Q: How can a binder cover a site where greasy side chains lie among charged groups and backbone that needs hydrogen bonds? The target is a Nocardia TY-Chap N-terminal domain-containing protein.

Target: MAELPSRATLIIAAPGNRYVQFQQFDIKLSAELTGNYYLTEPISDDAAQRLSDLGWNAPVLQREIENWRRSLLWPIPHSALVDLARSVAIGLHDALGVGSPEELRATGWTEASGDLDLSVLGSMARRGGG

Starting 82-residue minibinder: MKKISEKELDAWIIVFSLLALKENPEFAFLFLDYVSGYDEEYLEKIKDKVSEEQYELLAELVKADDPVEFVKEYIKKYKEKQ

Computed backbone of the complex, before any changes:
């Protein structure tokens, strides 16, 4: 299901498409860990169980949901942020096999939600106002 | 399946914080509380688990009078360079 456009994105990745993607929306923080669809070798059954036990929702390929997912609704209690951060590290290490944080690289960007709204309105205003 | 230790987890979350600070500082506040209680003794324990650049940034953060204000200023400087 499509959500409102994200306000910000951060991807933290190791070689081999082993990553977490964070997306911040107005009402929620979403996180995704790489699913088997994007991996050369699938994770073990034990690794998948580990992710499920940590609260990650499994991929549903029939619905084009390729990654493990978690989301938290704002306002997010401190303990829930701690839990999410721990579950990401455990997921990358235990399930996806990233051996050291030194393997990690990141990229991020901020969506111009205000700019997106203004760009849409400005485009429509230019067209309509001539 | 190799399981991460609690000590390793601390290092990972610190690195998440530093990567976020560098690549999209708007995410740094999600992890910042993890580093606010660390001191120079902890810096010695972690220095072989992070890059030199990451260590230097963490050391600045640890020595700051107010880590939250340090991050806010870092975000401001980041946005001014964009």
């Amino acid at each position: 299901m499509a959500e409102l456009p994200s306000r910000a994105t951060l991807i933290i990745a190791a070689p081999g498409n082993r990553y977490v993607q964070f997306q911040q929306f107005d009402i929620k923080l979403s996180a995704e860990l790489t699913g088997n669809y994007y991996l050369t070798e699938p994770i073990s059954d034990d690794a998948a169980q580990r992710l499920s036990d940590l609260g990650w929702n499994a991929p549903v390929l029939q619905r084009e949901i390729e990654n493990w997912r978690r989301s938290l609704l704002w306002p997010i209690p401190h303990s829930a942020l701690v839990d999410l951060a721990r579950s990401v590290a455990i997921g990358l290490h235990d399930a996806l096999g990233v051996g050291s944080p030194e393997e990690l690289r990141a990229t991020g960007w901020t969506e111009a939600s205000g700019d997106l709204d203004l760009s849409v309105l400005g485009s429509m205003a230019r067209r309509g106002g001539g | 399946m190799k399981k991460i230790s609690e000590k390793e987890l601390d290092a990972w979350i610190i690195v998440f914080s530093l990567l976020a600070l560098k690549e999209n500082p708007e995410f740094a506040f999600l992890f910042l509380d993890y580093v606010s209680g660390y001191d120079e003794e902890y810096l010695e324990k972690i220095k072989d688990k992070v890059s030199e650049e990451q260590y230097e940034l963490l050391a600045e953060l640890v020595k700051a009078d107010d880590p939250v204000e340090f991050v806010k200023e870092y975000i401001k400087k980041y946005k001014e360079k964009q």

A: It has to bury nonpolar surface without stranding polar groups. All structures and outcomes here are computed, so they are plausible guesses rather than measurements. Each mutant builds on the best binder so far, called the reference.

Q: Is the mutant with Phe16 to Leu, Leu30 to Ile, Val68 to Glu and Tyr74 to Lys a stronger binder?

A: Yes, it is predicted stronger and becomes the reference. In helix 1, Leu16 keeps target Ile12 and Ala89 but covers less than phenylalanine. In helix 2, Ile30 adds target Phe22, Leu84 and Ala85 to Leu29. Positions 68 and 74 make no lasting contact. Ile30's packing may help, but no edit is isolated.

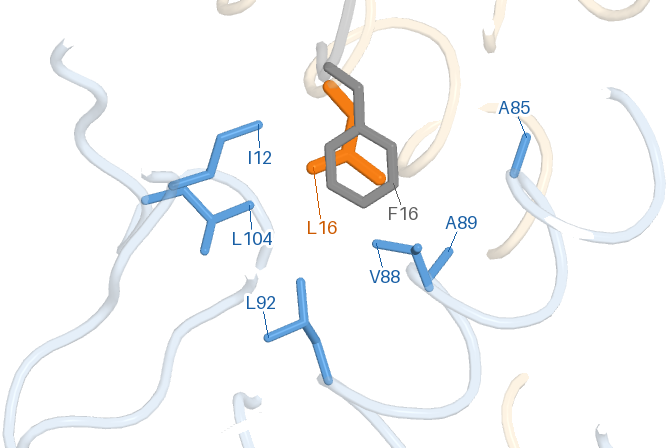
Phe16 to Leu near target Ile12 and Ala89, with the old side chain gray, the new orange and target residues blue. Each close-up shows one of several predicted models, with close polar atoms joined by dashes; the discussion ignores those that don't recur across predictions.

Q: What does Leu18 to Met do to affinity?

A: Predicted affinity increases, and this mutant becomes the reference. Neither side chain at this helix 1 position steadily touches the target, so the contacts leave the gain unexplained.

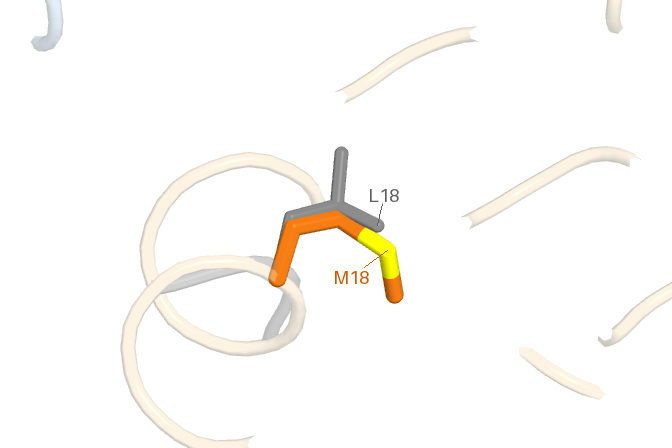
Leu18 to Met, with no target residue close enough to draw.

Q: Does Trp12 to Leu push affinity up or down?

A: Far down, by prediction. Trp12, in helix 1, spans target Ala89, Leu92, His93, Val98, Ser100, Pro101 and Leu104. The mutant cannot be placed reliably, perhaps because leucine is too small for that patch.

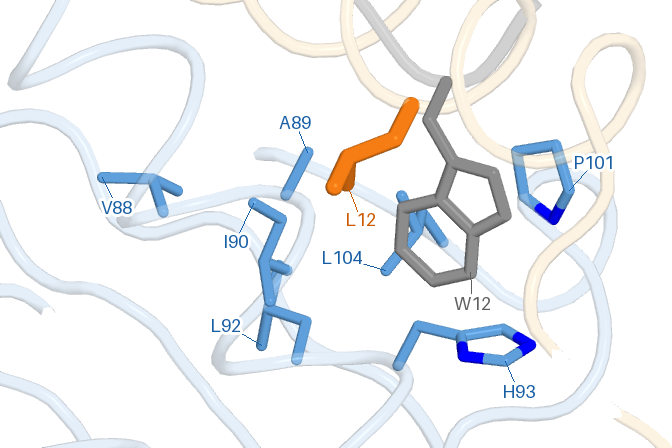
Trp12 to Leu, overlaid on the earlier pose, near target Leu92, His93 and Pro101.

Q: After Met1 to Thr, Lys2 to Ile, Glu8 to Ile and Phe27 to Tyr, how does binding compare?

A: It is predicted far worse, with no dependable pose. In the reference, Met1 lies against target Asp46, Ala47, Arg50 and Asp94, while Lys2 and Glu8 graze His93. Helix 2's Phe27 nestles among target strand residues including Leu10, Phe22 and Leu29. An added hydroxyl might fit badly there, though any of these edits could contribute.

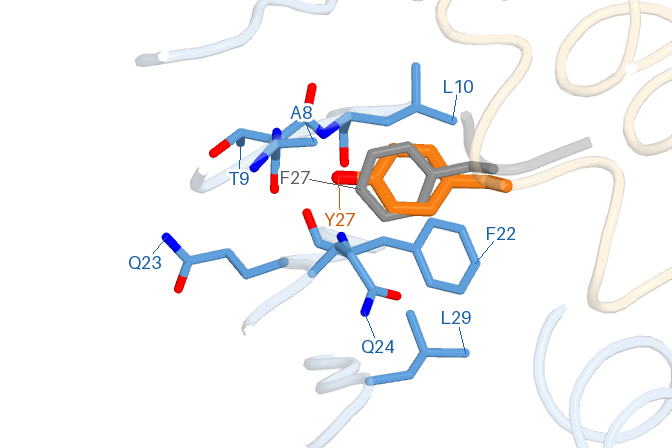
Phe27 to Tyr, overlaid on the earlier pose, near target Leu10, Phe22 and Leu29.

Q: Is binding preserved, improved or reduced by Leu19 to Tyr?

A: Preserved, as modelled, so the reference stays. In helix 1, tyrosine keeps target Leu104 and Ala106, adds Ile12 and Arg105, and hydrogen-bonds to Leu104's backbone. The cost of taking its hydroxyl out of water may offset those gains.

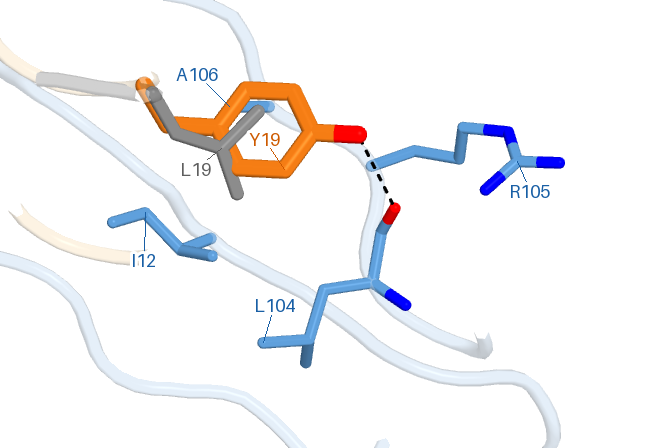
Leu19 to Tyr beside target Ile12, Leu104, Arg105 and Ala106.

Q: Does Glu23 to Asp make a stronger binder?

A: No, it is expected to bind about as well. At the end of helix 1, the shorter acid still meets target Ala106 and Thr107. A new backbone hydrogen bond to Gly108 brings no evident benefit.

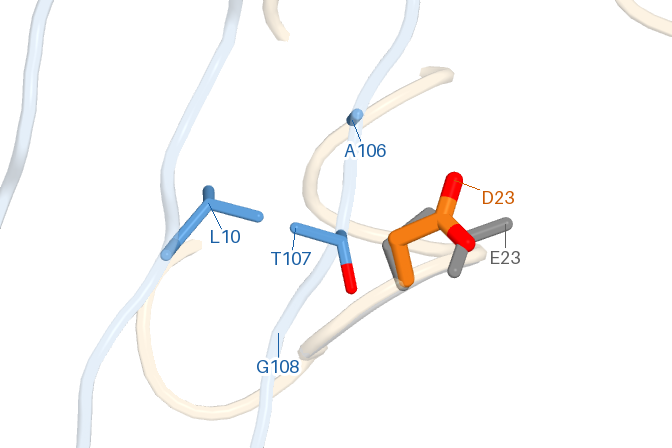
Glu23 to Asp beside target Ala106, Thr107 and Gly108.

Q: Evaluate the effect of Glu26 to Tyr.

A: Computed affinity shows no discernible change. This helix 2 position trades contact with target Ala8 and a hydrogen bond to Thr110 for packing against Thr110 and Leu116, while binder Phe29 reaches target Leu121. The exchange seems even.

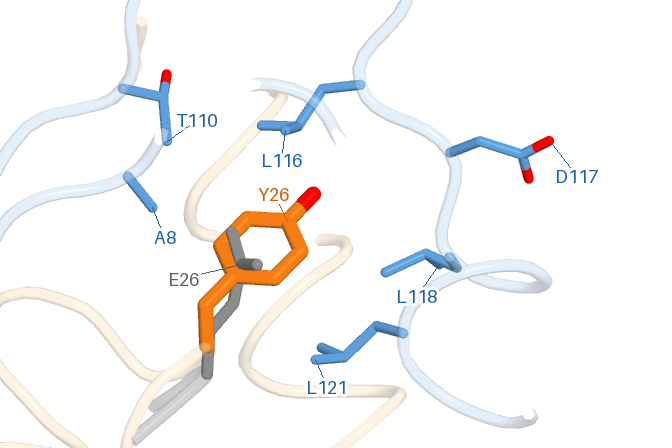
Glu26 to Tyr near target Ala8, Thr110 and Leu116.

Q: Which way does Ile13 to Leu move affinity?

A: Neither way, the prediction suggests. Both isomers rest against target Ala85 from helix 1, and leucine adds Arg86. Their similar nonpolar bulk apparently serves equally.

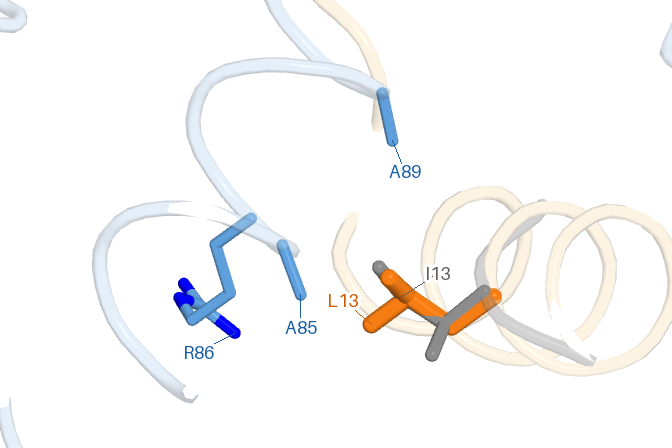
Ile13 to Leu beside target Ala85, Arg86 and Ala89.

Q: How does Trp12 to Ala compare with the reference?

A: It is predicted to bind far worse and finds no convincing placement. A methyl group presumably leaves bare most of the tryptophan's patch, around target Leu92 and Pro101.

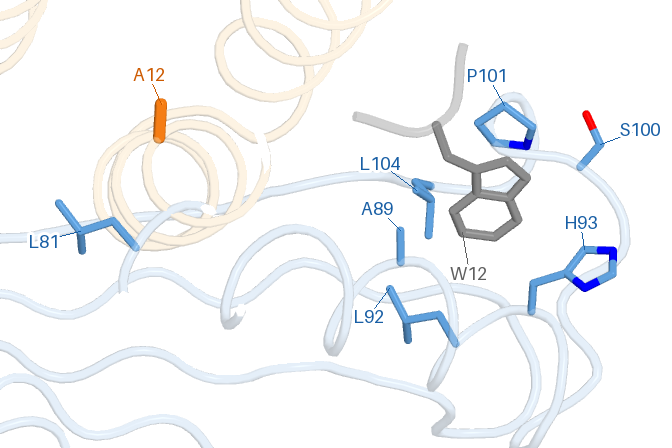
Trp12 to Ala, overlaid on the earlier pose, near target Leu92 and Pro101.

Q: Does Trp12 to Thr preserve, improve or reduce binding?

A: Modelled binding is greatly reduced. Threonine holds none of tryptophan's contacts, and the binder shifts, losing contacts that include Glu6's salt bridge to target Arg86. As with leucine and alanine, the missing broad ring is the likely cause.

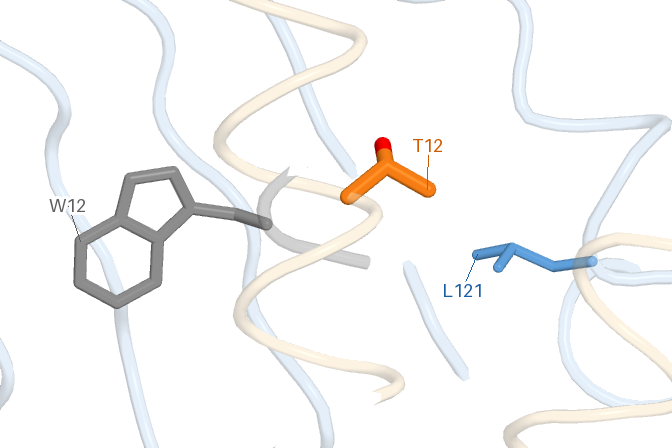
Trp12 to Thr, with the old binder overlaid on the new pose and target Leu121 drawn.

Q: Is binding stronger with Met1 to Phe, Val15 to Ile, Ala20 to Gly and Glu23 to Asn?

A: No, it is predicted much weaker. Phe1 loses target Ala47 and Arg50, while the other positions keep their partners. Glycine might loosen helix 1, but the contacts hardly explain so large a drop.

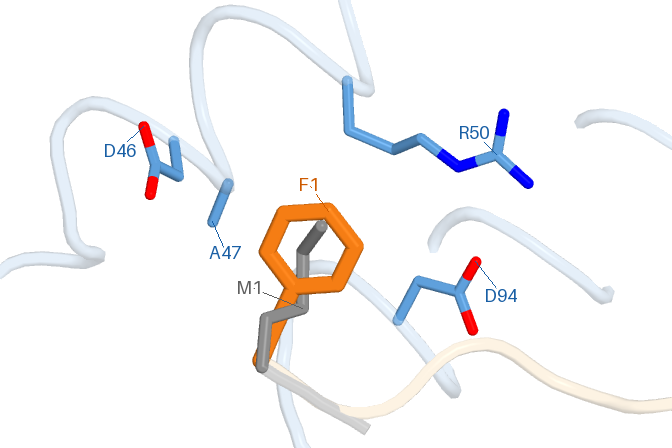
Met1 to Phe near target Asp46, Ala47, Arg50 and Asp94.

Q: What is the effect of Lys3 to Gln, Glu6 to Asn, Lys76 to Gln and Tyr78 to Arg?

A: Predicted affinity is about unchanged. Position 3 keeps target Asp94, position 6 loses its salt bridge, and position 76 stays off the interface. In helix 5, position 78 swaps hydrogen bonds to the backbone of target Gly108 and Trp109 for one to Thr110.

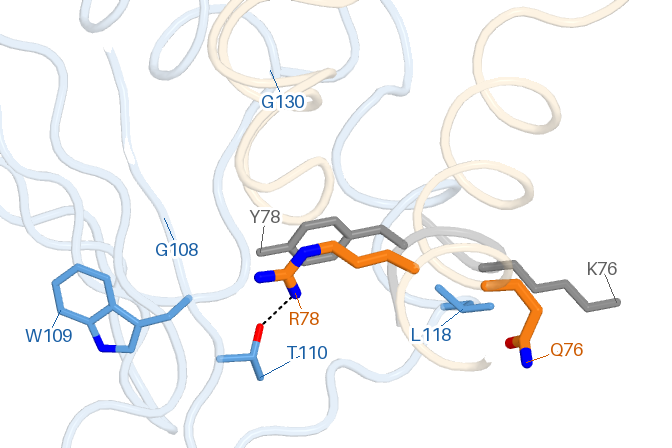
Tyr78 to Arg and Lys76 to Gln, with target Gly108, Trp109 and Thr110.

Q: Does Glu6 to Gln alone send affinity up or down?

A: Neither, as computed. The neutral amide gives up the salt bridge to target Arg86, and binder Ile4 loses target Ile90. That charge pair seems dispensable, possibly because water competes for both partners.

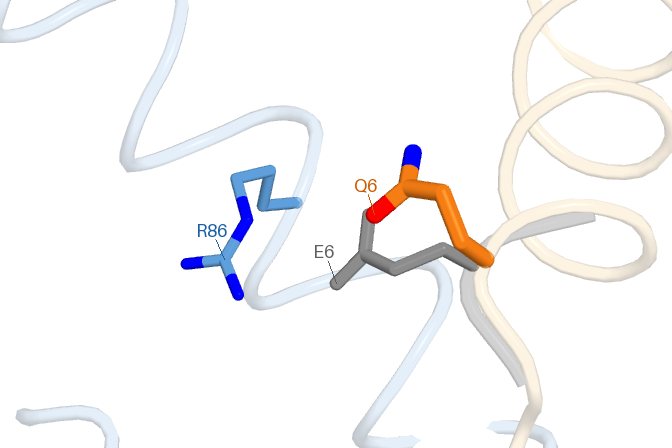
Glu6 to Gln near target Arg86.

Q: Following Phe27 to Leu, Phe29 to Lys, Glu68 to Val and Tyr78 to Phe, how does the binder compare?

A: It is expected to bind worse than the reference. Leu27 loses target Gln23, Gln24 and Leu29, and Phe78 touches Trp109 without tyrosine's hydrogen bonds. Position 29 goes from brushing target Leu81 to hydrogen-bonding with Gln24 and touching Trp74, while position 68 stays clear. The losses may outweigh the gains.

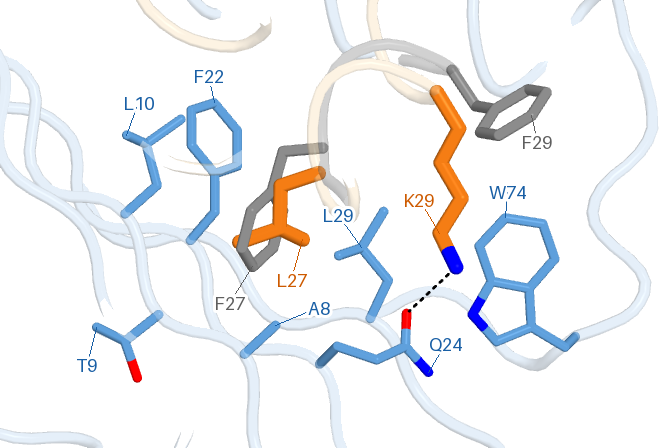
Phe27 to Leu and Phe29 to Lys near target Phe22, Gln24 and Trp74.

Q: Is binding preserved, improved or reduced with Asn24 to Gly, Phe27 to Asp, Ile30 to Val and Tyr78 to Met?

A: Sharply reduced, by prediction, and the binder moves. Positions 24 and 78 lose their hydrogen bonds to target backbone, Asp27 only skims target Ala8 and Gln24, and Val30 leaves its patch for target Trp74. A charge facing Phe27's greasy site is one plausible cause among several.

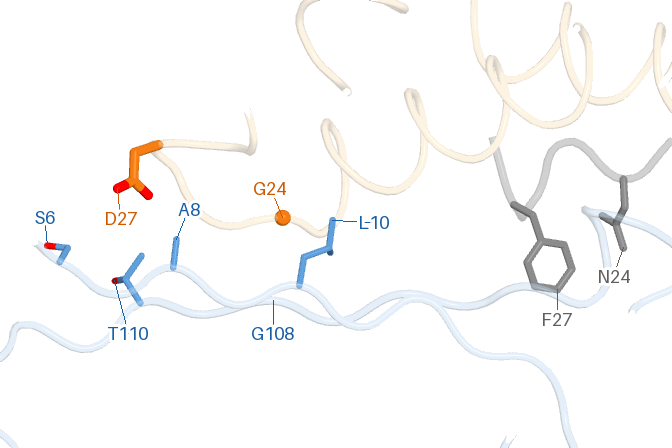
Phe27 to Asp and Asn24 to Gly, with the old binder overlaid on the new pose, near target Ala8, Leu10 and Gly108.

Q: Is the mutant with only Tyr78 to Arg stronger?

A: No, its modelled binding is similar. Arginine keeps the hydrogen bond to target Gly108's backbone and exchanges Trp109 for Thr110, suggesting that another long donor can serve.

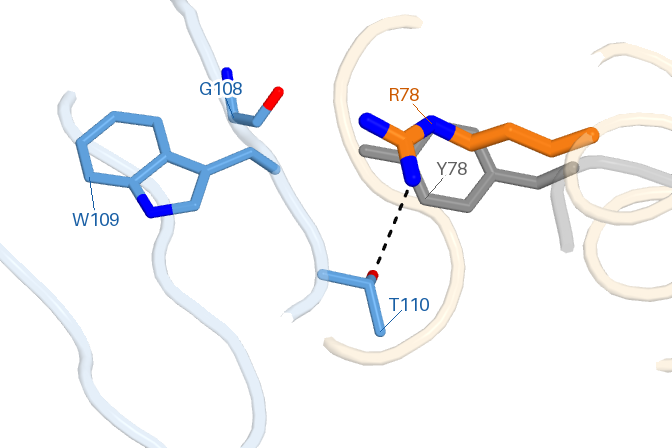
Tyr78 to Arg beside target Gly108, Trp109 and Thr110.

Q: Evaluate Met1 to Tyr, Glu8 to Asn, Glu23 to His and Ile30 to Phe.

A: Predicted affinity decreases. Tyr1 keeps only target Asp94, Asn8 leaves His93, and His23 adds a hydrogen bond to Ala106's backbone. Phe30 trades target Ala85 for Leu81 and Leu84, while the pose changes and binder Phe31 loses target Phe22. Crowding at position 30 is possible, but the edits' effects cannot be separated.

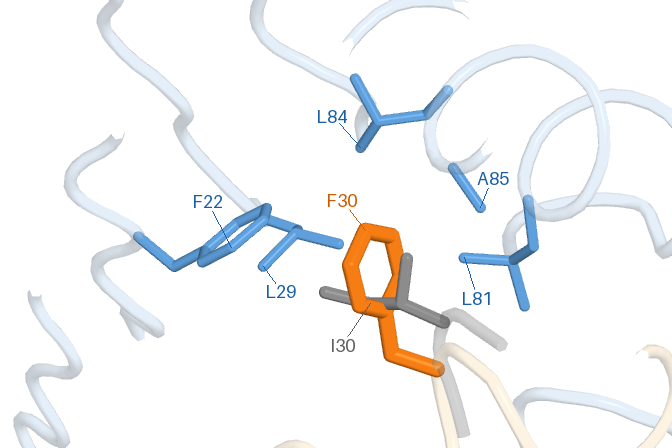
Ile30 to Phe among target Phe22, Leu29, Leu81, Leu84 and Ala85.

Q: In your opinion, does Asn24 to Phe raise or lower affinity?

A: It lowers computed affinity. From the loop between helices 1 and 2, Asn24 hydrogen-bonds to the backbone of target Thr9 and Trp109. Phenylalanine touches both but cannot make those bonds, which probably explains the loss. Binder Glu26 also loses its bond to target Thr110.

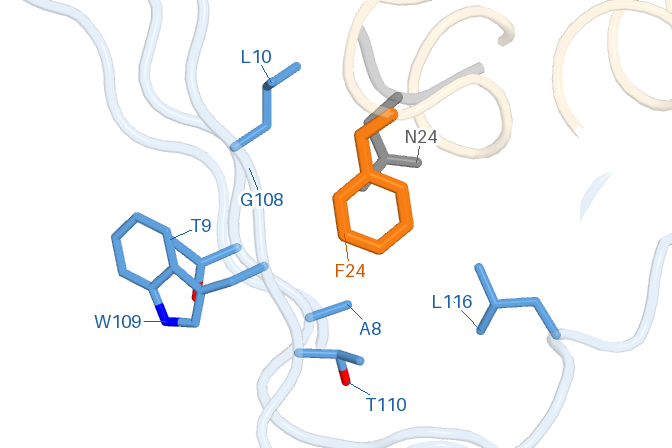
Asn24 to Phe near target Thr9, Gly108 and Trp109.

Q: Which design is best overall?

A: The one carrying Phe16 to Leu, Leu18 to Met, Leu30 to Ile, Val68 to Glu and Tyr74 to Lys. It is predicted to bind far better than the start, with a confidently modelled interface.

Its sequence: MKKISEKELDAWIIVLSMLALKENPEFAFIFLDYVSGYDEEYLEKIKDKVSEEQYELLAELVKADDPEEFVKEKIKKYKEKQ

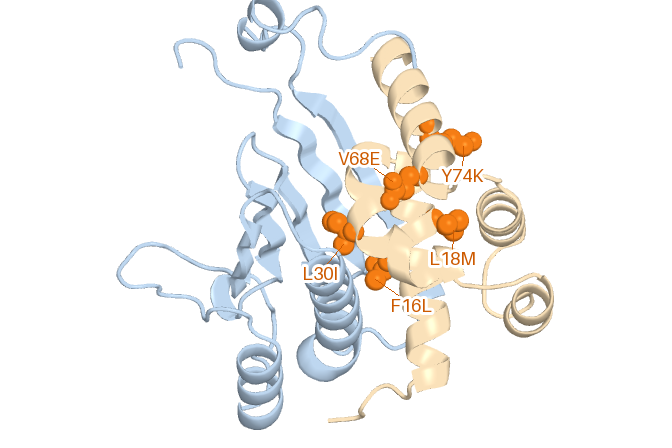
The final complex, with the target pale blue, the binder pale orange and side chains that differ from the start as orange spheres.

Q: What does this target want from a binder?

A: The predictions favor two helices presenting nonpolar side chains, alongside polar groups that meet target backbone. The clearest preferences are binder Trp12's broad ring and Asn24's amide. Combined edits suggest, less firmly, keeping Met1, Leu16, Phe27 and Ile30. Met18 helps without steady contact, and position 78 accepts tyrosine or arginine as its donor.

They disfavor shrinking Trp12 or putting a nonpolar ring at position 24, and they caution against smaller or more polar residues at 27. Extra contacts at 13, 19 or 23 bring no predicted gain, and Glu6's salt bridge appears optional.